# Changing an antibody Fv against a bacterial PqqD family protein

The target is a bacterial PqqD family protein.

Target sequence: MENKRNPMRKQDLVWREVDGEVVILTSDNKLMHVLNDVGSRIWTLLDGEHDLAAIAAIISTEYGEAEDTIKKDLVEHLEKLRQLNLLEE

Starting Fv, each chain numbered sequentially (H: marks heavy-chain residues, L: light-chain residues, and unprefixed residues are the target's): VH: EVQLVESGGGLVQPGGSLRLSCAASGFTYSSFRLHWVRQAPGKGLEWVASIRSYSGSAYYADSVKGRFTISADTSKNTAYLQMNSLRAEDTAVYYCAREPNSGFREAFLYWGQGTLVTVSS VL: DIQMTQSPSSLSASVGDRVTITCRASQSVDDFLAWYQQKPGKAPKLLIYSATSLQSGVPSRFSGSRSGTDFTLTISSLQPEDFATYYCQQYIILPPYTFGQGTKVEIK

Here is the predicted structure of the unmutated complex.
């Protein structure tokens, strides 16, 4: 467990939903990222109010997937968001 | 390792029906779309249909709307393409394709080997 | 629908040549552009995603670039195994995910 603080999307990002998928512009407005439906749901939960276990439990319930599978996917997803500079430190 | 295996192709008369299957192994359906792409003999690739695995939201090319239905059975890791009212121009190799297991919208990384559908009198 | 116009339709080149294939989108697709290689009788294989990113396991002689709505696949030094048909595909936001018509690369 790398960080005990609740994950949070960067506050200065411009993003919106398009047909159920979140579209993110970076702070330089030159890049666009598109999250799929489950990635978009995770994004809405990256508000500083949910730790990793809470997010995994919510997604597990909503999508009917095993919590262990969700936790594995979530760790990988958060790491990619960090690499793209989309999360607060 | 991710593998996709299509089945259900064959010879059918115009107006007939076929159901294609795409069996997956080696990953979960938790975060990605499944796509059908076809290729007529000697022609290029044409996107046919897509489904979001859990919501069931489905999308179709105009050429197949109202005739084809895409569906998924997550308990069997299998997607289906029900093809009704088949026409000669539907003759093609049908591929299933998938994005990586990721929360991002991605390109089609995994492809099956294809199943041939021939619509002929 | 977003149309993808690919050129040339075919080309012949020698082993070691630099080969470029272009793809033009009828409107912006941002970086949601992929390149696939397809050999006869086989499924397409992803080479480049996000316009410029090399897929894992793909030789470094393949590269992608973007200028506005114009995209280029480059093979820096053509090898005998690169004889294939190449397709671009846009996958921005909503279907349809349109493909270019393909470029057949033949070895002289």
């Amino acid at each position: 467990m790398e960080n005990k603080r609740n994950p949070m999307r960067k506050q200065d990002l411009v993003w919106r939903e398009v047909d159920g998928e979140v579209v993110i512009l970076t702070s330089d407005n030159k890049l666009m990222h598109v999250l799929n439906d489950v990635g978009s749901r995770i994004w809405t939960l990256l508000d500083g109010e949910h730790d990793l276990a809470a997010i995994a439990a919510i997604i597990s319930t909503e999508y009917g997937e095993a919590e262990d599978t969700i936790k594995k996917d979530l760790v990988e997803h958060l790491e990619k968001l960090r690499q793209l500079n989309l999360l607060e430190e | 390792e991710v593998q996709l295996v299509e089945s259900g192709g064959g010879l059918v008369q115009p107006g007939g029906s076929l159901r294609l299957s795409c069996a997956a192994s080696g990953f979960t359906y938790s975060s990605f779309r499944l796509h059908w792409v076809r290729q007529a003999p000697g022609k290029g690739l044409e996107w046919v249909a897509s489904i979001r695995s859990y919501s069931g939201s489905a999308y179709y090319a105009d050429s197949v709307k109202g005739r084809f239905t895409i569906s998924a059975d997550t308990s069997k890791n299998t997607a289906y393409l029900q093809m009704n009212s088949l026409r000669a121009e539907d003759t093609a190799v049908y591929y299933c394709a998938r994005e990586p297991n990721s929360g991002f919208r991605e390109a089609f990384l995994y492809w099956g080997q294809g199943t041939l559908v021939t619509v002929s009198s | 629908d977003i149309q993808m116009t690919q050129s040339p339709s075919s080309l012949s080149a020698s082993v070691g040549d630099r080969v470029t294939i272009t793809c033009r989108a009828s409107q912006s697709v941002d970086d949601f552009l992929a390149w696939y290689q397809q050999k006869p009788g086989k499924a397409p294989k992803l080479l480049i995603y996000s316009a410029t990113s090399l897929q894992s396991g793909v030789p470094s002689r393949f590269s992608g670039s973007r200028s506005g709505t114009d995209f280029t696949l480059t093979i820096s030094s053509l090898q005998p195994e690169d004889f294939a048909t190449y397709y671009c595909q846009q996958y921005i936001i909503l279907p349809p995910y349109t493909f270019g018509q393909g470029t057949k690369v033949e070895i002289k």

Every structure, and every gain, loss or tie in binding, is a computational estimate rather than a measurement.

## H:S30L

H:Ser30, in CDR-H1, lies against Glu65 and hydrogen-bonds to Asp73. H:S30L presumably leaves binding on par with the running best, the starting design, and is not kept. Leucine packs against Val38 and Asp73, and its backbone bonds to Asn36, perhaps offsetting the lost hydroxyl.

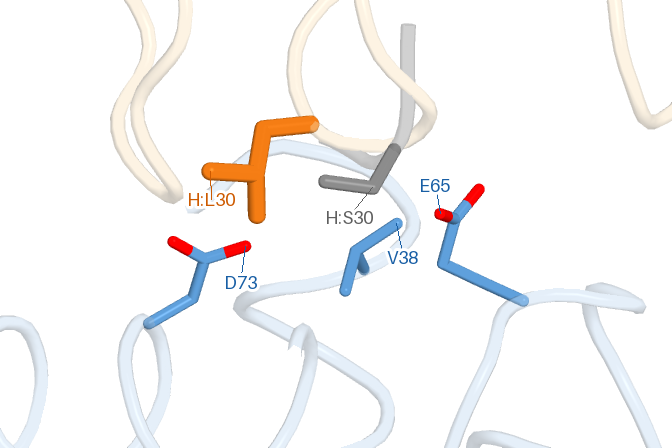
H:S30L near Val38, Glu65 and Asp73, with the old side chain gray, the new one orange and target residues blue. The close-ups each come from a single predicted structure, whose polar contacts are dashed; the text counts only contacts that most of the models share.

## L:I93F

L:Ile93, in CDR-L3, has no stable contact with the target. In the L:I93F mutant, the predicted interaction is preserved, and the running best stands. Phenylalanine finds no lasting partner either, which probably explains the tie.

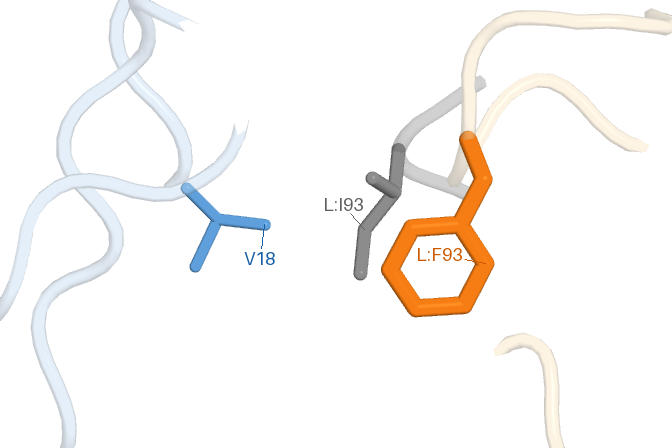
L:I93F near Val18.

## H:S102A

H:Ser102, in CDR-H3, bonds to Asn36 through its backbone. H:S102A likely makes the Fv a far looser binder and is dropped. The backbone now bonds to His77, and H:Asn101 loses its bond to Asp73. The loop may have resettled, but these contacts do not explain so large a loss.

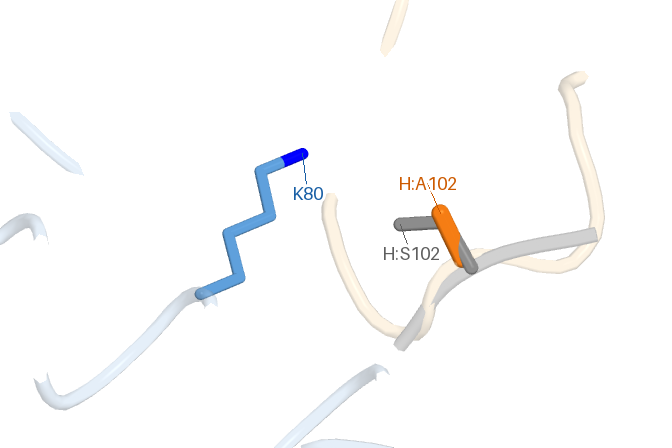
H:S102A near Lys80.

## H:R33Y

H:Arg33, in CDR-H1, forms a salt bridge with Glu21. Our model estimates that H:R33Y boosts binding, making this mutant the running best. Tyrosine hydrogen-bonds to Glu21 and the Asp37 backbone while packing against both residues and Asn36. A ring with a polar tip seems to suit this patch better than a charge alone.

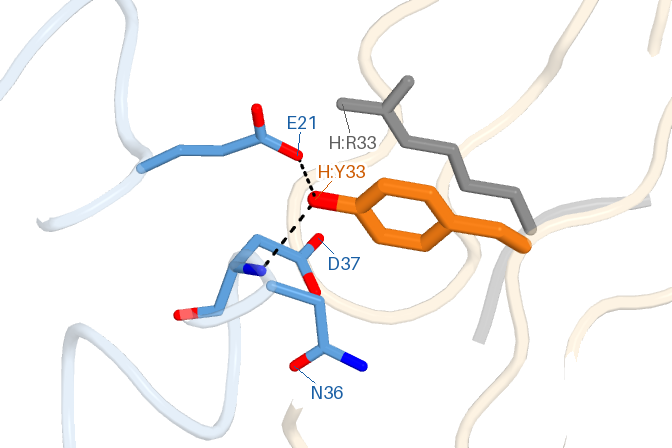
H:R33Y with Glu21, Asn36 and Asp37.

## H:Y33N + H:G103F + L:F32N

H:Tyr33 spans Glu21, Asn36 and Asp37; H:Gly103, in CDR-H3, pairs backbones with Asn36; and L:Phe32, in CDR-L1, rests on Leu31 and Val34. After these changes, the binder is predicted to hold on about as tightly as the running best, which stays. Both asparagines largely lose touch with the target, while H:Phe103 packs against Val38, Gly39, Ile42, Asp73 and His77. Gains and losses may cancel.

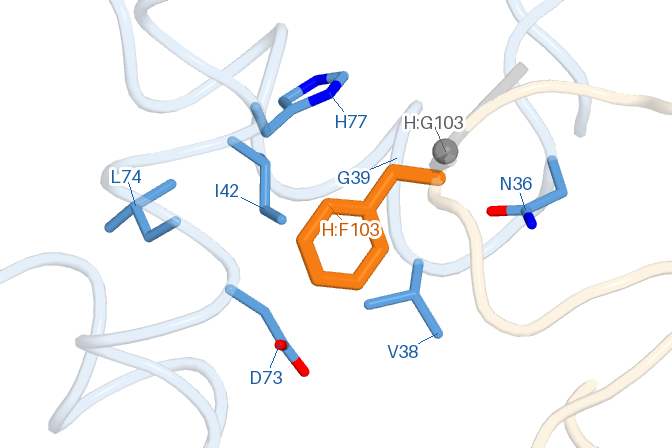
H:G103F among Asn36, Val38, Gly39, Ile42, Asp73, Leu74 and His77.

## H:S31L + H:Y54D + L:D31E

H:Ser31, in CDR-H1, touches Tyr63. H:Tyr54, in CDR-H2, hydrogen-bonds to Glu62 and packs broadly, including on Asp37, Val38 and Tyr63. L:Asp31, in CDR-L1, has no regular partner. Modeling suggests that this mutant greatly loosens binding, so it is discarded. No reliable pose emerges. Replacing a ring with a carboxylate beside Asp37 and Glu62 is a plausible cause, though untested alone.

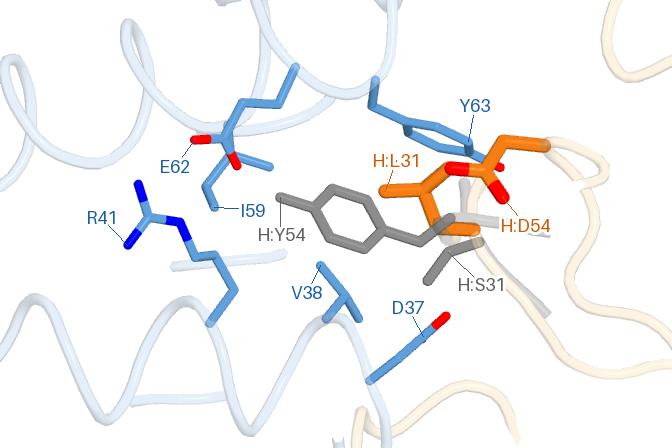
H:Y54D and H:S31L, laid onto the earlier design's pose, near Asp37, Val38, Glu62 and Tyr63.

## H:S30G + H:S102L + H:R105P

In the running best, H:Ser30 contacts Tyr63, Glu65 and Asp73, and the H:Ser102 backbone bonds to His77. H:Arg105, in CDR-H3, forms a salt bridge with Glu21 and pairs backbones with Val34. These changes presumably make binding far inferior, and none is kept. The model cannot place the binder with confidence. Proline lacks both the charge and a backbone NH, making it a suspect, but the other changes may contribute.

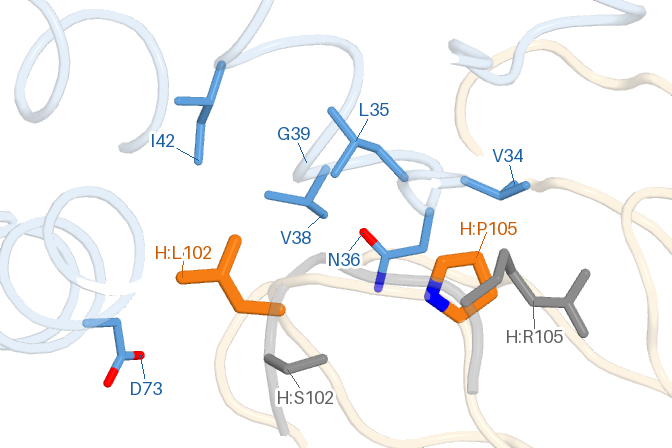
H:R105P and H:S102L near Val34, Leu35, Asn36 and Asp73.

## H:Y54F + H:G103S + H:R105S

H:Tyr54 bonds to Glu62 amid broad packing, H:Gly103 pairs with Asn36, and H:Arg105 holds Glu21 and Val34. In this mutant, the computed interaction is greatly weakened, so the running best stands. H:Phe54 touches only Tyr63, H:Ser103 adds a bond to His77, and H:Ser105 reaches Glu21 with just a hydrogen bond. Both backbone pairings survive, suggesting that the lost hydroxyl, the lost charge or both matter.

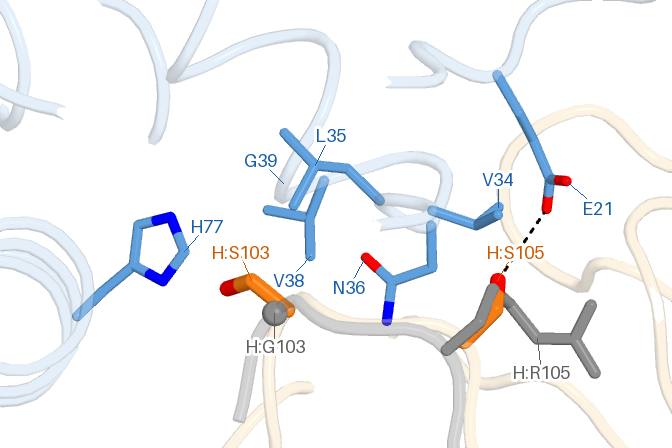
H:R105S and H:G103S near Glu21, Val34, Asn36 and His77.

## H:S53V + H:F104T + L:I93V

H:Ser53, in CDR-H2, hydrogen-bonds to Tyr63. H:Phe104, in CDR-H3, nestles among His33, Leu35, His77, Lys80, Leu81 and Leu84, and L:Ile93 now touches Val18, Val23 and Leu31. The mutant is likely a much looser binder and is set aside. Its pose is uncertain. Threonine is probably too small and polar for the leucine-rich pocket, although its effect is not isolated.

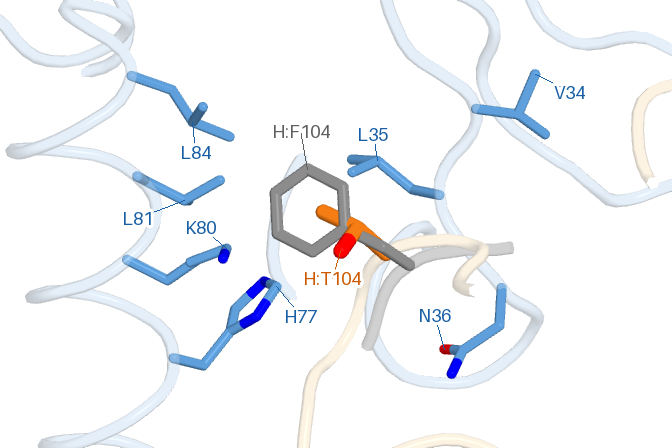
H:F104T near Leu35, His77, Lys80, Leu81 and Leu84.

## H:G103F

H:Gly103 offers only its backbone bond to Asn36. Our model estimates that H:G103F alone diminishes binding, so glycine stays. The ring again packs against Val38, Gly39, Ile42, Asp73 and His77, but the pose shifts and H:Tyr33 loses Glu21. In this setting, fitting the ring apparently costs more than it returns.

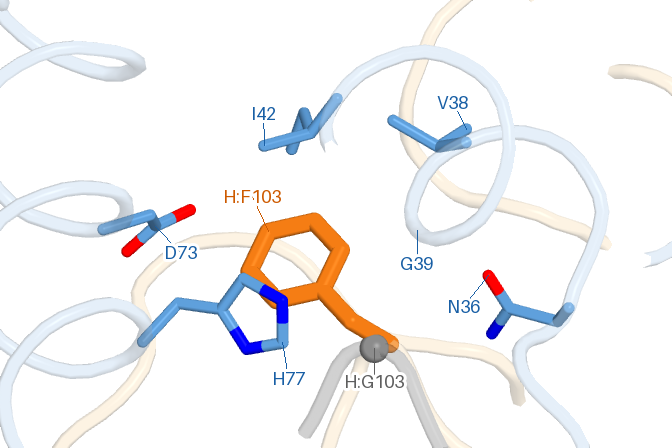
H:G103F with Asn36, Val38, Gly39, Ile42, Asp73 and His77.

## L:D30Y

L:Asp30, in CDR-L1, touches Leu31 and bonds to its backbone. After L:D30Y, the binder is expected to hold on more tightly, and it becomes the running best. Tyrosine spreads over Leu25, Lys30, Leu31 and Met32 and bonds to the Asn29 backbone. These largely nonpolar strand residues probably suit a ring better than a carboxylate.

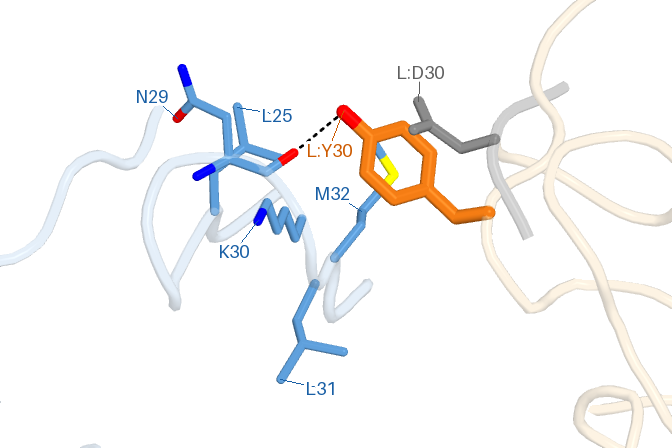
L:D30Y with Leu25, Asn29, Lys30, Leu31 and Met32.

## L:F32I

L:Phe32 now rests on Met32 and Val34. The modeled complex suggests that L:F32I does not change binding, and it is not adopted. Isoleucine keeps only Met32, while L:Arg66 gains a bond to the Lys30 backbone. The ring appears dispensable here.

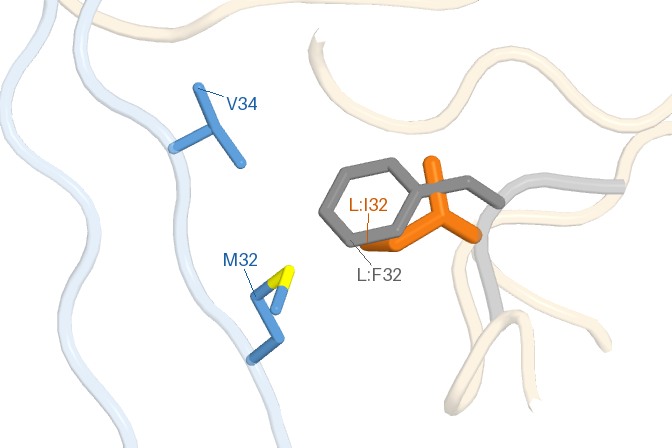
L:F32I near Met32 and Val34.

## H:S30R

H:Ser30 now bonds to Glu65 through both side chain and backbone. H:S30R presumably leaves binding on par with the running best, which is retained. Arginine keeps the backbone bond and lies against Glu65 without forming a salt bridge, so its charge may add little.

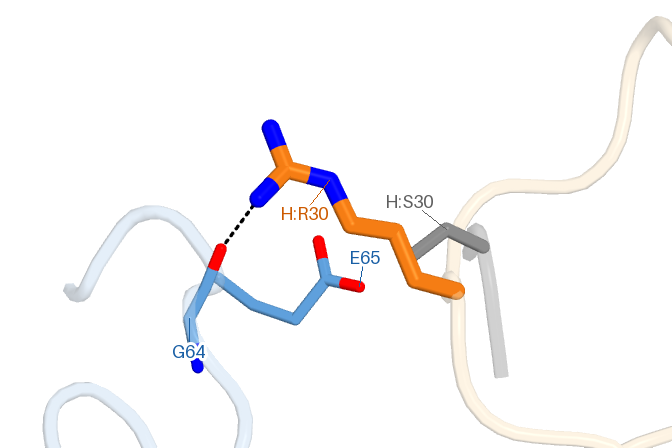
H:S30R near Gly64 and Glu65.

## H:S30R + H:N101E + H:G103F

H:Ser30 holds Glu65, H:Asn101 in CDR-H3 no longer has a stable partner, and H:Gly103 pairs with Asn36. In this mutant, the predicted interaction is strengthened, and all three changes enter the running best. H:Arg30 adds a bond to the Gly64 backbone, while H:Glu101 makes no lasting contact. H:Phe103 covers the same helical patch as before, but H:Tyr33 now keeps Glu21. The new neighbors, or the L:Tyr30 acquired since, may help accommodate the ring; no single change can claim the gain.

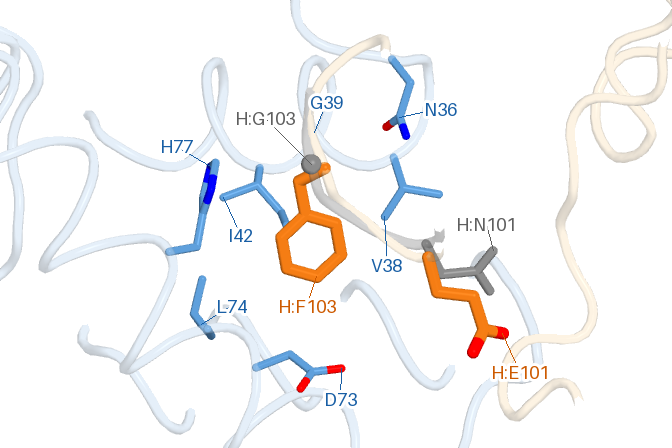
H:G103F and H:N101E near Asn36, Val38, Gly39, Ile42, Asp73 and His77.

## H:R30Y + H:S31R + L:Y30L

H:Arg30 holds Gly64 and Glu65, the H:Ser31 backbone bonds to Glu65, and L:Tyr30 covers Leu25 and Lys30 through Met32. This mutant is likely a looser binder and is not kept. H:Tyr30 and H:Arg31 both engage Asp73, the latter by a salt bridge, but H:Tyr29 loses Glu65, Thr69 and Asp73. L:Leu30 reaches only Met32. Either setback could outweigh the new bonds.

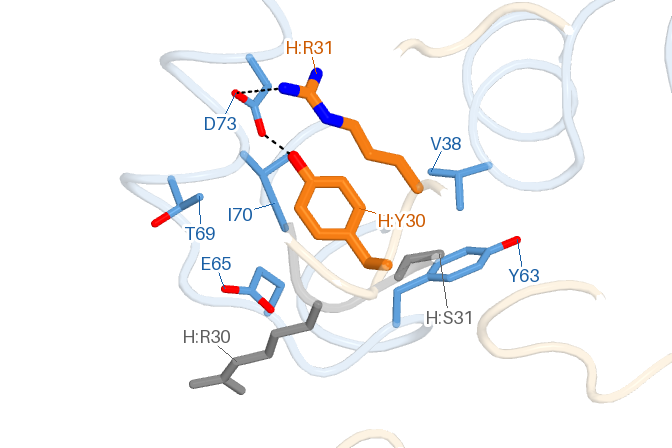
H:R30Y and H:S31R near Val38, Glu65, Ile70 and Asp73, with the old binder laid onto the new pose.

## H:R30T + H:S31Y + H:S102Y

H:Arg30 and H:Ser31 bond to the Gly64–Glu65 loop, and H:Ser102 to Asn36. Our model estimates that these changes do not alter binding, so the running best stays. H:Thr30 bonds to Glu65, H:Tyr31 adds packing on Val38, and H:Tyr102 keeps the Asn36 bond. The backbone bonds to Glu65 and Asn36 persist, which may explain the tolerance.

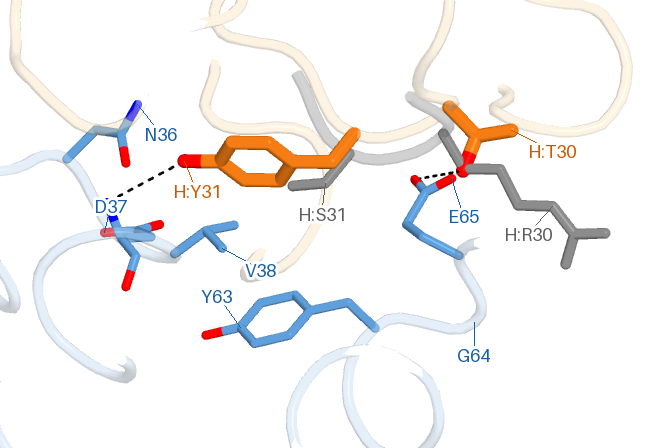
H:S31Y and H:R30T near Val38, Tyr63, Gly64 and Glu65.

## The final design

The overall best carries H:S30R + H:R33Y + H:N101E + H:G103F + L:D30Y. It is predicted to bind far better than the start, with a confidently modeled interface.

Final sequence: VH: EVQLVESGGGLVQPGGSLRLSCAASGFTYRSFYLHWVRQAPGKGLEWVASIRSYSGSAYYADSVKGRFTISADTSKNTAYLQMNSLRAEDTAVYYCAREPESFFREAFLYWGQGTLVTVSS VL: DIQMTQSPSSLSASVGDRVTITCRASQSVYDFLAWYQQKPGKAPKLLIYSATSLQSGVPSRFSGSRSGTDFTLTISSLQPEDFATYYCQQYIILPPYTFGQGTKVEIK

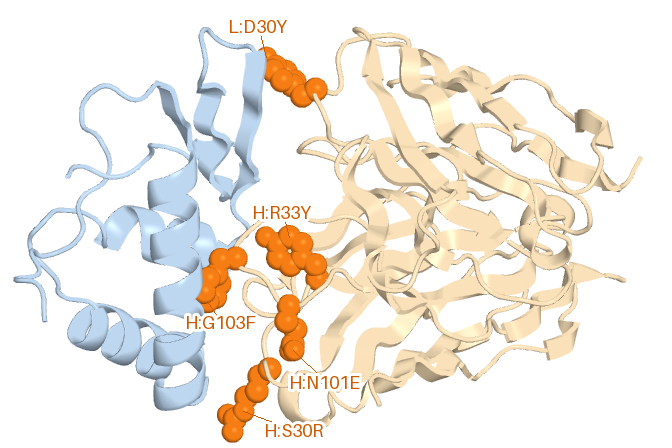
The final complex, with the target pale blue, the binder pale orange and side chains that differ from the start as orange spheres.

## What this target wants

The predictions favor a CDR-H3 whose backbone pairs with Val34 and Asn36, with a large hydrophobic side chain at H:104 among Leu35, Leu81 and Leu84. A phenylalanine at H:103 can cover Val38, Gly39 and Ile42, but whether it pays depends on the rest of the binder.

The clearest predicted gains come from tyrosines: at H:33, bridging Glu21 and Asp37, and at L:30, over Leu25, Leu31 and Met32. The acidic Asp19 and Glu21 are met by H:Arg52, H:Tyr59 and H:Arg105, and Glu62 and Tyr63 by H:Tyr54. H:30 tolerates varied side chains, L:32 accepts isoleucine, and L:93 phenylalanine.

The predictions argue against alanine at H:102, although tyrosine there passes in combination. They also discourage replacing H:Tyr54, H:Phe104 or H:Arg105, with the caveat that each was altered only alongside other changes.